# Designing a minibinder against UNC-119

The target is protein unc-119 from Caenorhabditis elegans.

Target sequence: MKAEQQQQSIAPGSATFPSQMPRPPPVTEQAITTEAELLAKNQITPNDVLALPGITQGFLCSPSANVYNIEFTKFQIRDLDTEHVLFEIAKPENETEENLQAQAESARYVRYRFAPNFLKLKTVGATVEFKVGDVPITHFRMIERHFFKDRLLKCFDFEFGFCMPNSRNNCEHIYEFPQLSQQLMDDMINNPNETRSDSFYFVENKLVMHNKADYSYDA

Starting binder: MSFIYYILHLLRKAEENNSDESLKEYVRAAVRQARILFPQDGPYNVNFNGHYFRAHVDGDDIRVRRSTKAEHERDQR

Folding the sequences together gives this model.
Amino acid sequence: MKAEQQQQSIAPGSATFPSQMPRPPPVTEQAITTEAELLAKNQITPNDVLALPGITQGFLCSPSANVYNIEFTKFQIRDLDTEHVLFEIAKPENETEENLQAQAESARYVRYRFAPNFLKLKTVGATVEFKVGDVPITHFRMIERHFFKDRLLKCFDFEFGFCMPNSRNNCEHIYEFPQLSQQLMDDMINNPNETRSDSFYFVENKLVMHNKADYSYDA
Amino acid sequence: MSFIYYILHLLRKAEENNSDESLKEYVRAAVRQARILFPQDGPYNVNFNGHYFRAHVDGDDIRVRRSTKAEHERDQR
Repeated sequence: MKAEQQQQSIAPGSATFPSQMPRPPPVTEQAITTEAELLAKNQITPNDVLALPGITQGFLCSPSANVYNIEFTKFQIRDLDTEHVLFEIAKPENETEENLQAQAESARYVRYRFAPNFLKLKTVGATVEFKVGDVPITHFRMIERHFFKDRLLKCFDFEFGFCMPNSRNNCEHIYEFPQLSQQLMDDMINNPNETRSDSFYFVENKLVMHNKADYSYDA
Repeated sequence: MSFIYYILHLLRKAEENNSDESLKEYVRAAVRQARILFPQDGPYNVNFNGHYFRAHVDGDDIRVRRSTKAEHERDQR
């Protein structure tokens, strides 16, 4: 089972950054949060994952942690310059099908392969529409961190905010692609699958979902 | 972000080959990746850069047919 394999990939994050500053920092070293320390906690918070020094080796929560019955109803990508809708997927509003159960778990780990020119992507807008169950959600939040090896490329921190029970909620976020030097782009192209991301979803500041991805740009 | 880049990749591939068969394959791939947000089986309406489709997800099986803008908008009231 992917969840079992993923949980067994626990490695200390701080082990990847020893002595990057040969002289000691002022006074004391910054506290380094390790993956092992987070896995020992009952609840993992946004601040916990923001303190990690890099991409995790395994998953910080099981698939069963997602208990809030959040139902995504629409996802849309639009070109911010023209406002043209580039892609949309949506559930039909008036579909009367019987309760179809989600029978396959979503893959929580995906490997993407792109052409090198993909690194020069334009900024897009992404809109998510969703419903919540009978219990209101006070704070829905997503943090997604992108690294090349040990180097942070971008951290997205999106607030979805308060969600009224049994209502449709709509949130747009701007995906701004980081400016990369030509040398960094070349390094990313020449090192397939060394560009990685962690996506963390939080309800009431408790981690409920964790997805991982690797990227190559040598296609 | 995990699948946004993949969707943009598929849109770029469609600029090179926009045959009906290729577009359906790109839509099928896009829907497969969108399962992070849409894990439930059942029908979905898809707009792929002005081309409209209906996708029927049943486990790992994704069947795609052409639809219309009018059908898409009617279903999204």

All structures and binding outcomes here are computed predictions, with no measurements behind them.

## Mutant 1

Problem: What happens when the starting binder takes I36Q in helix 2 and the loop substitutions Q40H and R77Q?

Solution: Predicted binding is about the same, so the start remains the working design. H40 packs against target L100 and hydrogen-bonds to the target's Q101 backbone, whereas glutamine only grazes the surface. Binder positions 36 and 77 stay peripheral. Binder V31 and A34 lose target I89, perhaps offsetting the gains.

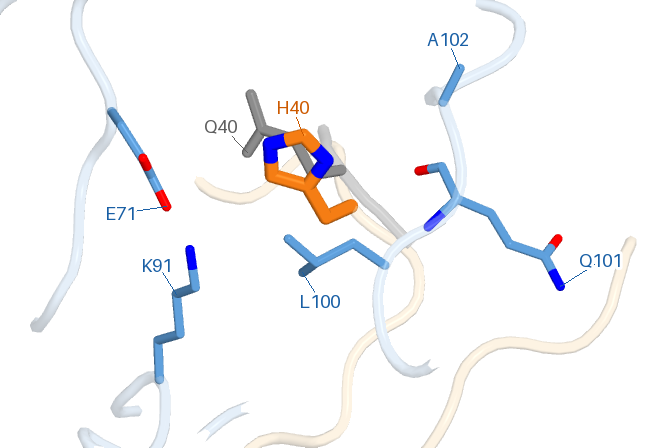
Q40H near target K91, L100 and Q101, with the old side chain gray, the new one orange and target residues blue. These views use one predicted model apiece and draw its polar contacts as dashes; the description keeps to bonds found in a majority of the models.

## Mutant 2

Problem: How do I4W in helix 1 and F38D in a loop affect the binder?

Solution: They leave predicted binding essentially unchanged and are set aside. Tryptophan keeps isoleucine's contacts with target F75 and Y175 and reaches target I77 and V128, among others. Aspartate trades much of phenylalanine's broad packing for a salt bridge to target K91, but sits near the like-charged target E71. The binder shifts, and gains and losses may cancel.

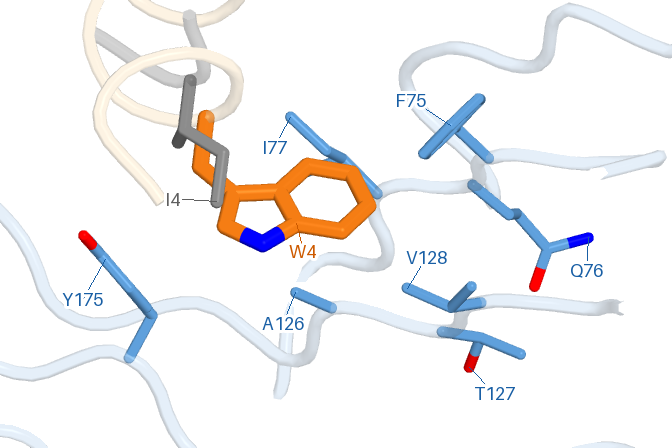
I4W among target F75, I77, V128 and Y175.

## Mutant 3

Problem: What follows from H9D in helix 1 together with I36Q in helix 2?

Solution: This mutant is predicted to improve binding and becomes the working design. Q36 hydrogen-bonds to target Y112, which an isoleucine side chain cannot do. D9, like histidine, lies against target F114 and F118. The new bond may help, but I36Q also appears in mutant 1 without forming it, and neither substitution is tested alone.

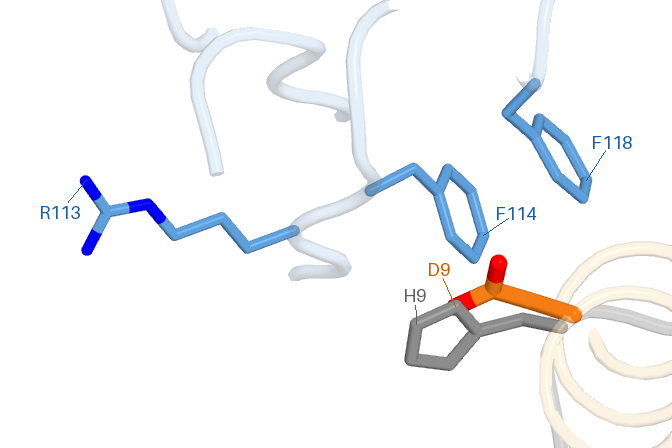
H9D beside target R113, F114 and F118.

## Mutant 4

Problem: What do two aromatic substitutions in helix 1, D9F and R12Y, do?

Solution: Predicted binding hardly moves, and the working design stands. F9 keeps target F114 and F118 and adds target P12 and G13. Y12 replaces a scarcely engaged arginine and hydrogen-bonds to the target backbone at Q7 and Q8. Meanwhile, hydrogen bonds from binder S2 to target Y112 and from binder H72 to target E88 disappear.

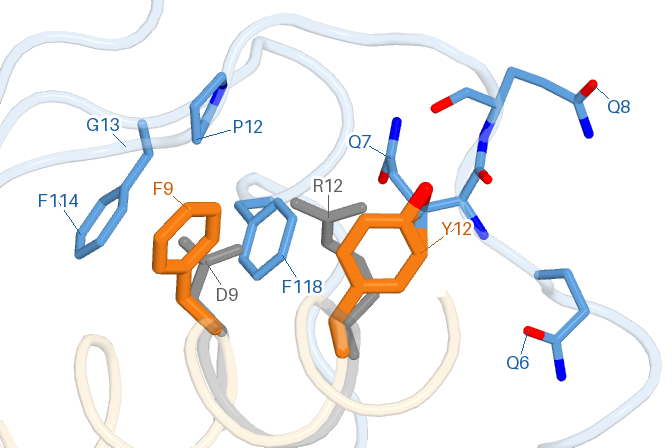
D9F and R12Y with target Q7, Q8, P12, F114 and F118.

## Mutant 5

Problem: How does the design respond to I4M and I7V in helix 1, plus V46M in strand 1?

Solution: The trio is predicted to impair binding severely and is discarded. M4 reaches more of the target's hydrophobic surface, V7 retains target I77 and F87, and M46 retains target F87 and I89. These contacts do not explain the drop. One possibility is that the new shapes fit less snugly despite their similar chemistry.

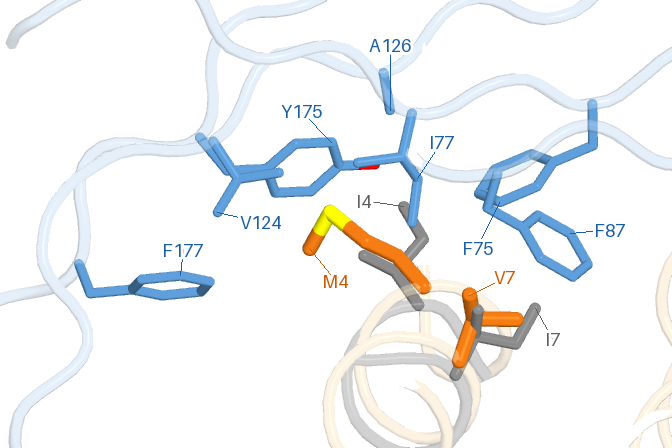
I4M and I7V among target F75, I77, F87 and Y175.

## Mutant 6

Problem: What about S2G and Y6P in helix 1, with P43S in strand 1?

Solution: The prediction is impaired binding, so none is kept. Binder position 2 swaps a hydrogen bond to target Y112 for a backbone bond to target E144. P6 keeps target Y112 but loses target F114, and S43 trades packing against target P92 for a bond to target E95. Changes involving glycine and proline alter backbone flexibility, which may contribute.

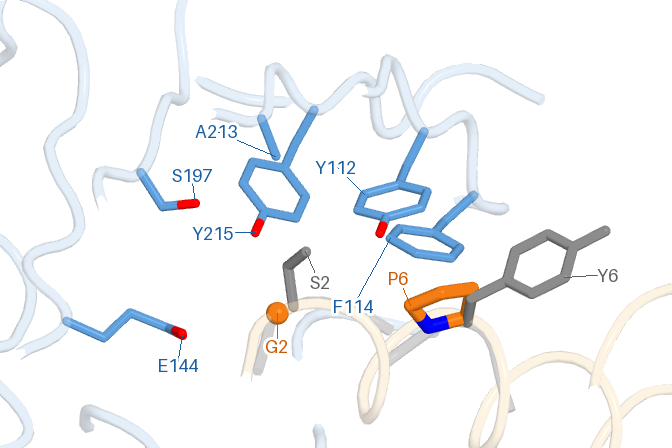
S2G and Y6P near target Y112, F114 and E144.

## Mutant 7

Problem: What is the effect of A30M in helix 2 and P43L in strand 1?

Solution: Little changes in predicted binding, and both are dropped. Methionine meets target F87 just as alanine does, while leucine keeps proline's contact with target P92 and adds target N99. Both sites seem to have room for a larger hydrophobic side chain without needing one.

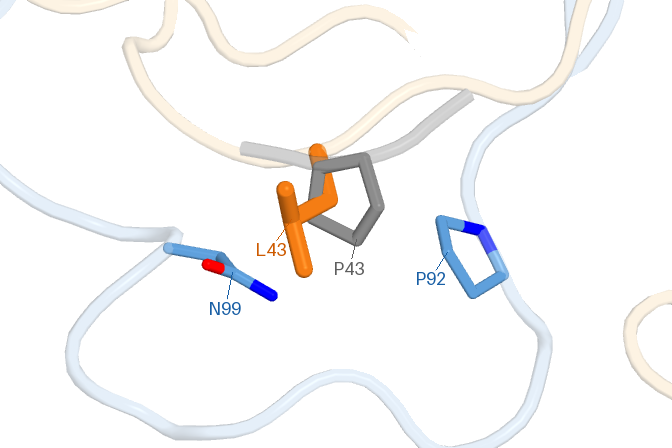
P43L beside target P92 and N99.

## Mutant 8

Problem: Where do Y5F in helix 1 and the loop substitution Q40G lead?

Solution: They are predicted to impair binding greatly, and the working design stays. Lacking tyrosine's hydroxyl, F5 loses the hydrogen bond to target H146, along with packing against target F114, L121 and Y215. G40 loses glutamine's bond to target K91 and may loosen the loop. Either substitution could be responsible.

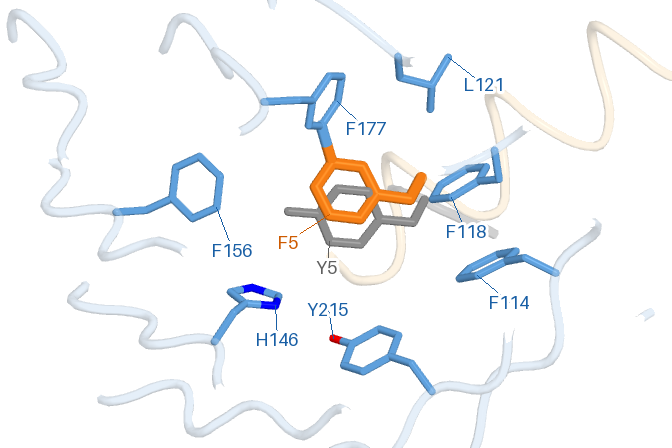
Y5F among target F118, H146, F156, F177 and Y215.

## Mutant 9

Problem: What happens with M1F and S2G at the binder's N-terminus?

Solution: Predicted binding is comparable, and the pair is not adopted. F1 keeps the backbone bond to target E144 but leaves target F75 and V128 for target H146, F156 and F177. G2 bonds through its backbone to target Y215, replacing serine's bond to target Y112. One set of contacts apparently stands in for another.

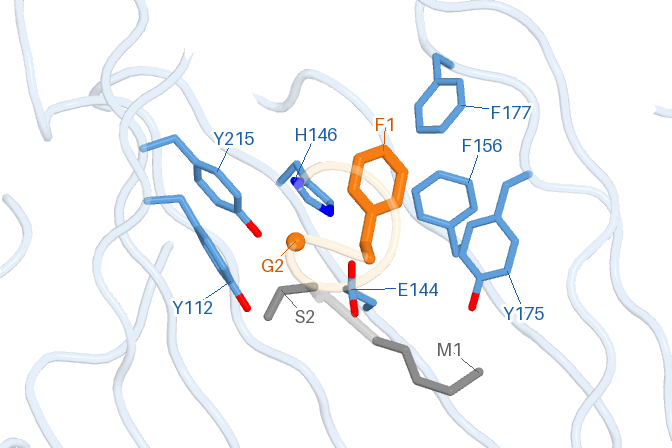
M1F and S2G with target E144, H146, F156, Y175 and Y215.

## Mutant 10

Problem: How does Y6P in helix 1 fare alongside R77Q at the C-terminus?

Solution: The pair is predicted to improve binding and enters the working design. P6 again keeps target Y112 and loses target F114, while Q77, like arginine, only brushes target E93. Binder I4 and L8 gain target I77, but they also do so in mutant 6. Proline is often tolerated near a helix's start, yet the contacts leave the benefit unexplained.

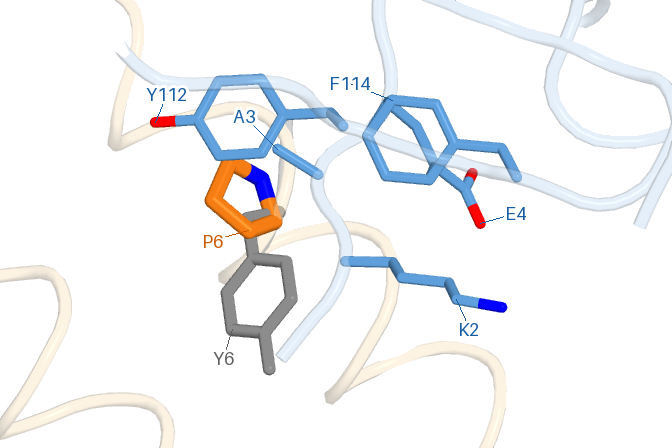
Y6P near target Y112 and F114.

## Mutant 11

Problem: What results from the loop substitution Q40H with H72F in helix 3?

Solution: This mutant is predicted to impair binding and is left behind. H40 rests against target K91 and L100 without glutamine's hydrogen bond to K91. F72 touches target E88 but cannot hydrogen-bond to it as histidine does. Setting a nonpolar ring against a carboxylate is a plausible cost.

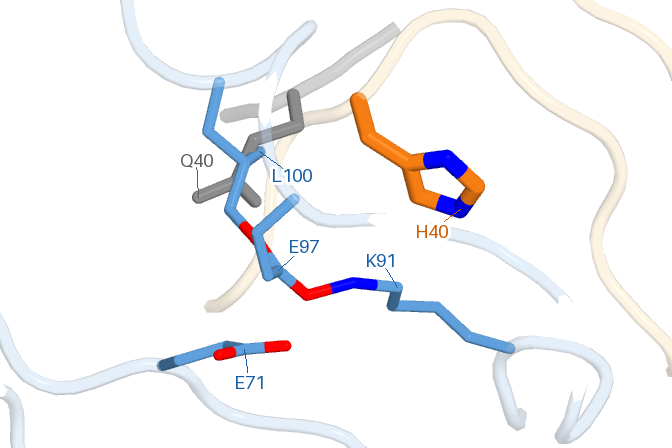
Q40H beside target K91 and L100.

## Mutant 12

Problem: What if helix 1 takes the polar substitutions I4N and L10E?

Solution: A large impairment of binding is predicted, so neither is retained. N4 holds target F75 but loses target I77 and Y175. E10 brings a charge against target F118, whereas leucine has no lasting contact. The binder shifts, and its M1 changes partners. Polar groups probably suit this hydrophobic surface poorly.

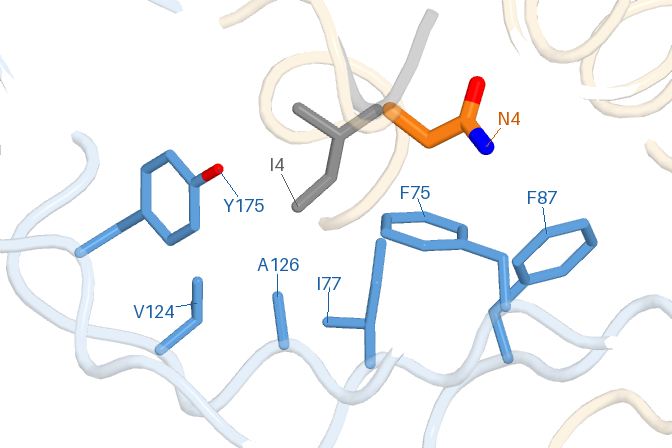
I4N among target F75, I77 and Y175.

## Mutant 13

Problem: How do D9K and L10W, both in helix 1, compare with the working design?

Solution: Predicted binding is similar, and the working design is unchanged. K9 keeps target F114 and F118 and adds target P12, which W10 only skims, so a negative charge at binder position 9 seems unnecessary. Binder Y5 loses its bond to target H146, suggesting that this loss alone does not explain mutant 8.

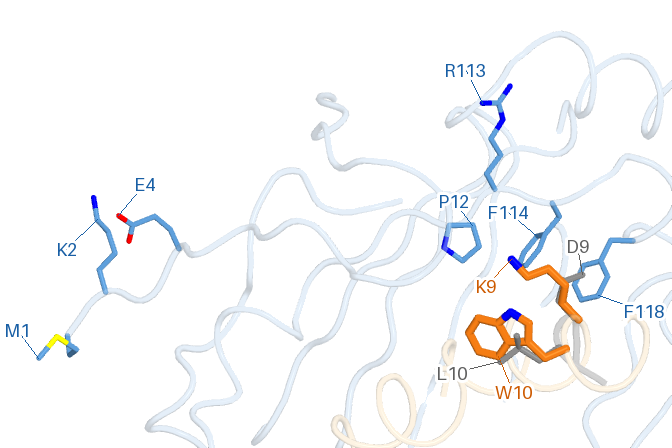
D9K and L10W near target P12, F114 and F118.

## Mutant 14

Problem: What comes of S2F in helix 1 and Q76R in helix 3?

Solution: Together they are predicted to impair binding sharply and are rejected. F2 presses against target Y112, E144, S197 and S199, which serine only grazes, and binder M1 loses target Y175. R76 gains a salt bridge to target E129 but approaches the positive target R168. Crowding, repulsion or both may outweigh the added contacts.

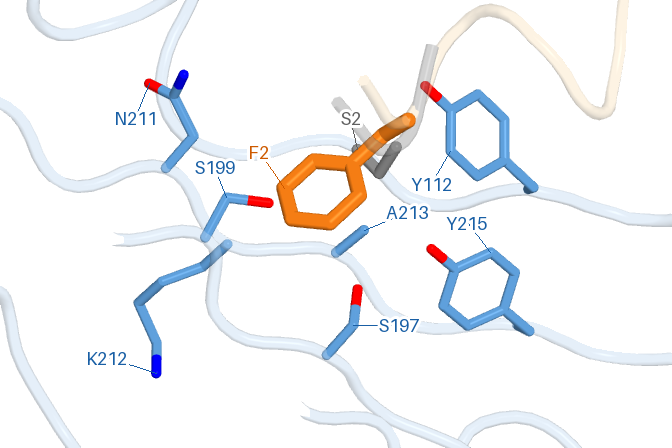
S2F among target Y112, S197, S199 and A213.

## Mutant 15

Problem: What happens when the loop substitutions M1F and Q40H are combined?

Solution: Predicted binding holds level, and neither is carried forward. F1 keeps methionine's partners and adds target M142, F160 and Y201. H40 bonds to the target's N99 backbone in place of target K91. Since Q40H is tolerated here and in mutant 1, H72F is the likelier cause of mutant 11's decline.

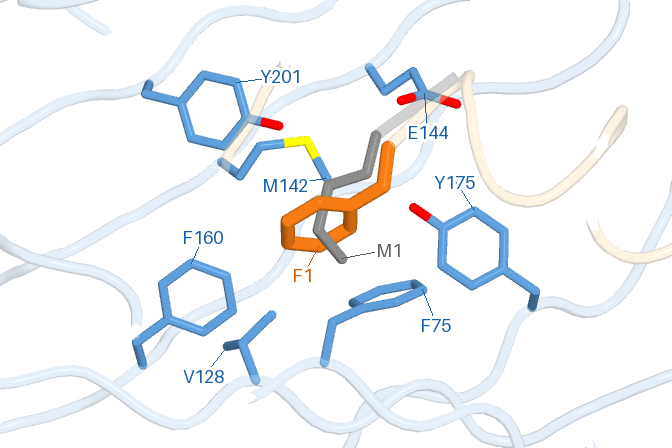
M1F among target F75, V128, M142, F160 and Y175.

## Mutant 16

Problem: What do P6E in helix 1, Q33A in helix 2 and R54K in strand 2 do together?

Solution: They are predicted to improve binding and join the working design. E6 keeps proline's contact with target Y112, adds target G13 and hydrogen-bonds to the target's S14 backbone. Binder D9 and L10 also engage this loop. These gains may outweigh losing binder Q33's bond to target Y112 and binder R54's salt bridge to target E95, though no substitution is isolated.

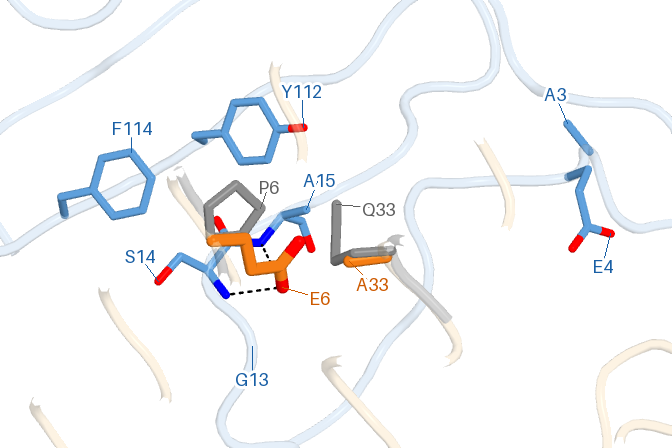
P6E and Q33A near target G13, S14 and Y112.

## What this target wants

Mutant 16 is the best design, with predicted binding far better than the start. Its net substitutions are Y6E, H9D, Q33A, I36Q, R54K and R77Q.

Final binder: MSFIYEILDLLRKAEENNSDESLKEYVRAAVRAARQLFPQDGPYNVNFNGHYFKAHVDGDDIRVRRSTKAEHERDQQ

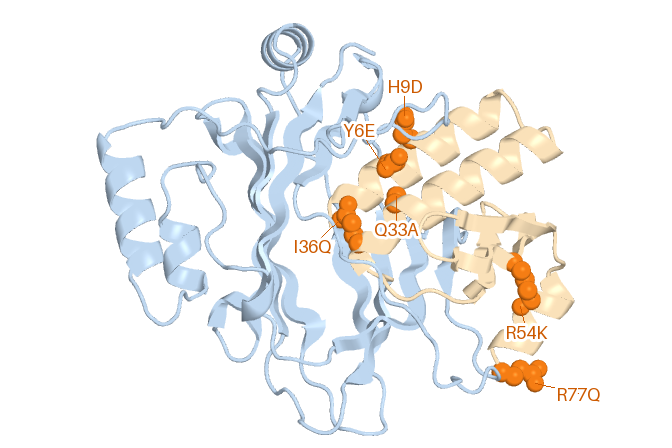
The final complex, with the target pale blue, the binder pale orange and side chains that differ from the start as orange spheres.

The predictions favor a hydrophobic N-terminal face, with binder M1, F3, I4, I7 and L8 covering target F75, I77, F87, V124 and Y175, and binder Y5 among the aromatics around target H146. Binder L37 and F38 add hydrophobic packing at target F72 and F75. Binder N45, N47 and N49 pair backbone to backbone with target A90, E88 and L86.

Around this core, the favored design has a small residue at position 2, glutamate at 6 facing the target's N-terminal loop, and side chains able to hydrogen-bond at 40, 72 and 76. Binder positions 1 and 30 accept larger hydrophobic residues, and position 9 accepts varied chemistry.

The predictions disfavor mutants with polar residues at binder positions 4 and 10, bulk at 2 with arginine at 76, or phenylalanine at 72. They also disfavor Y5F with Q40G, and even the conservative combination of I4M, I7V and V46M. Each warning comes from grouped substitutions, so blame on any single residue remains an inference.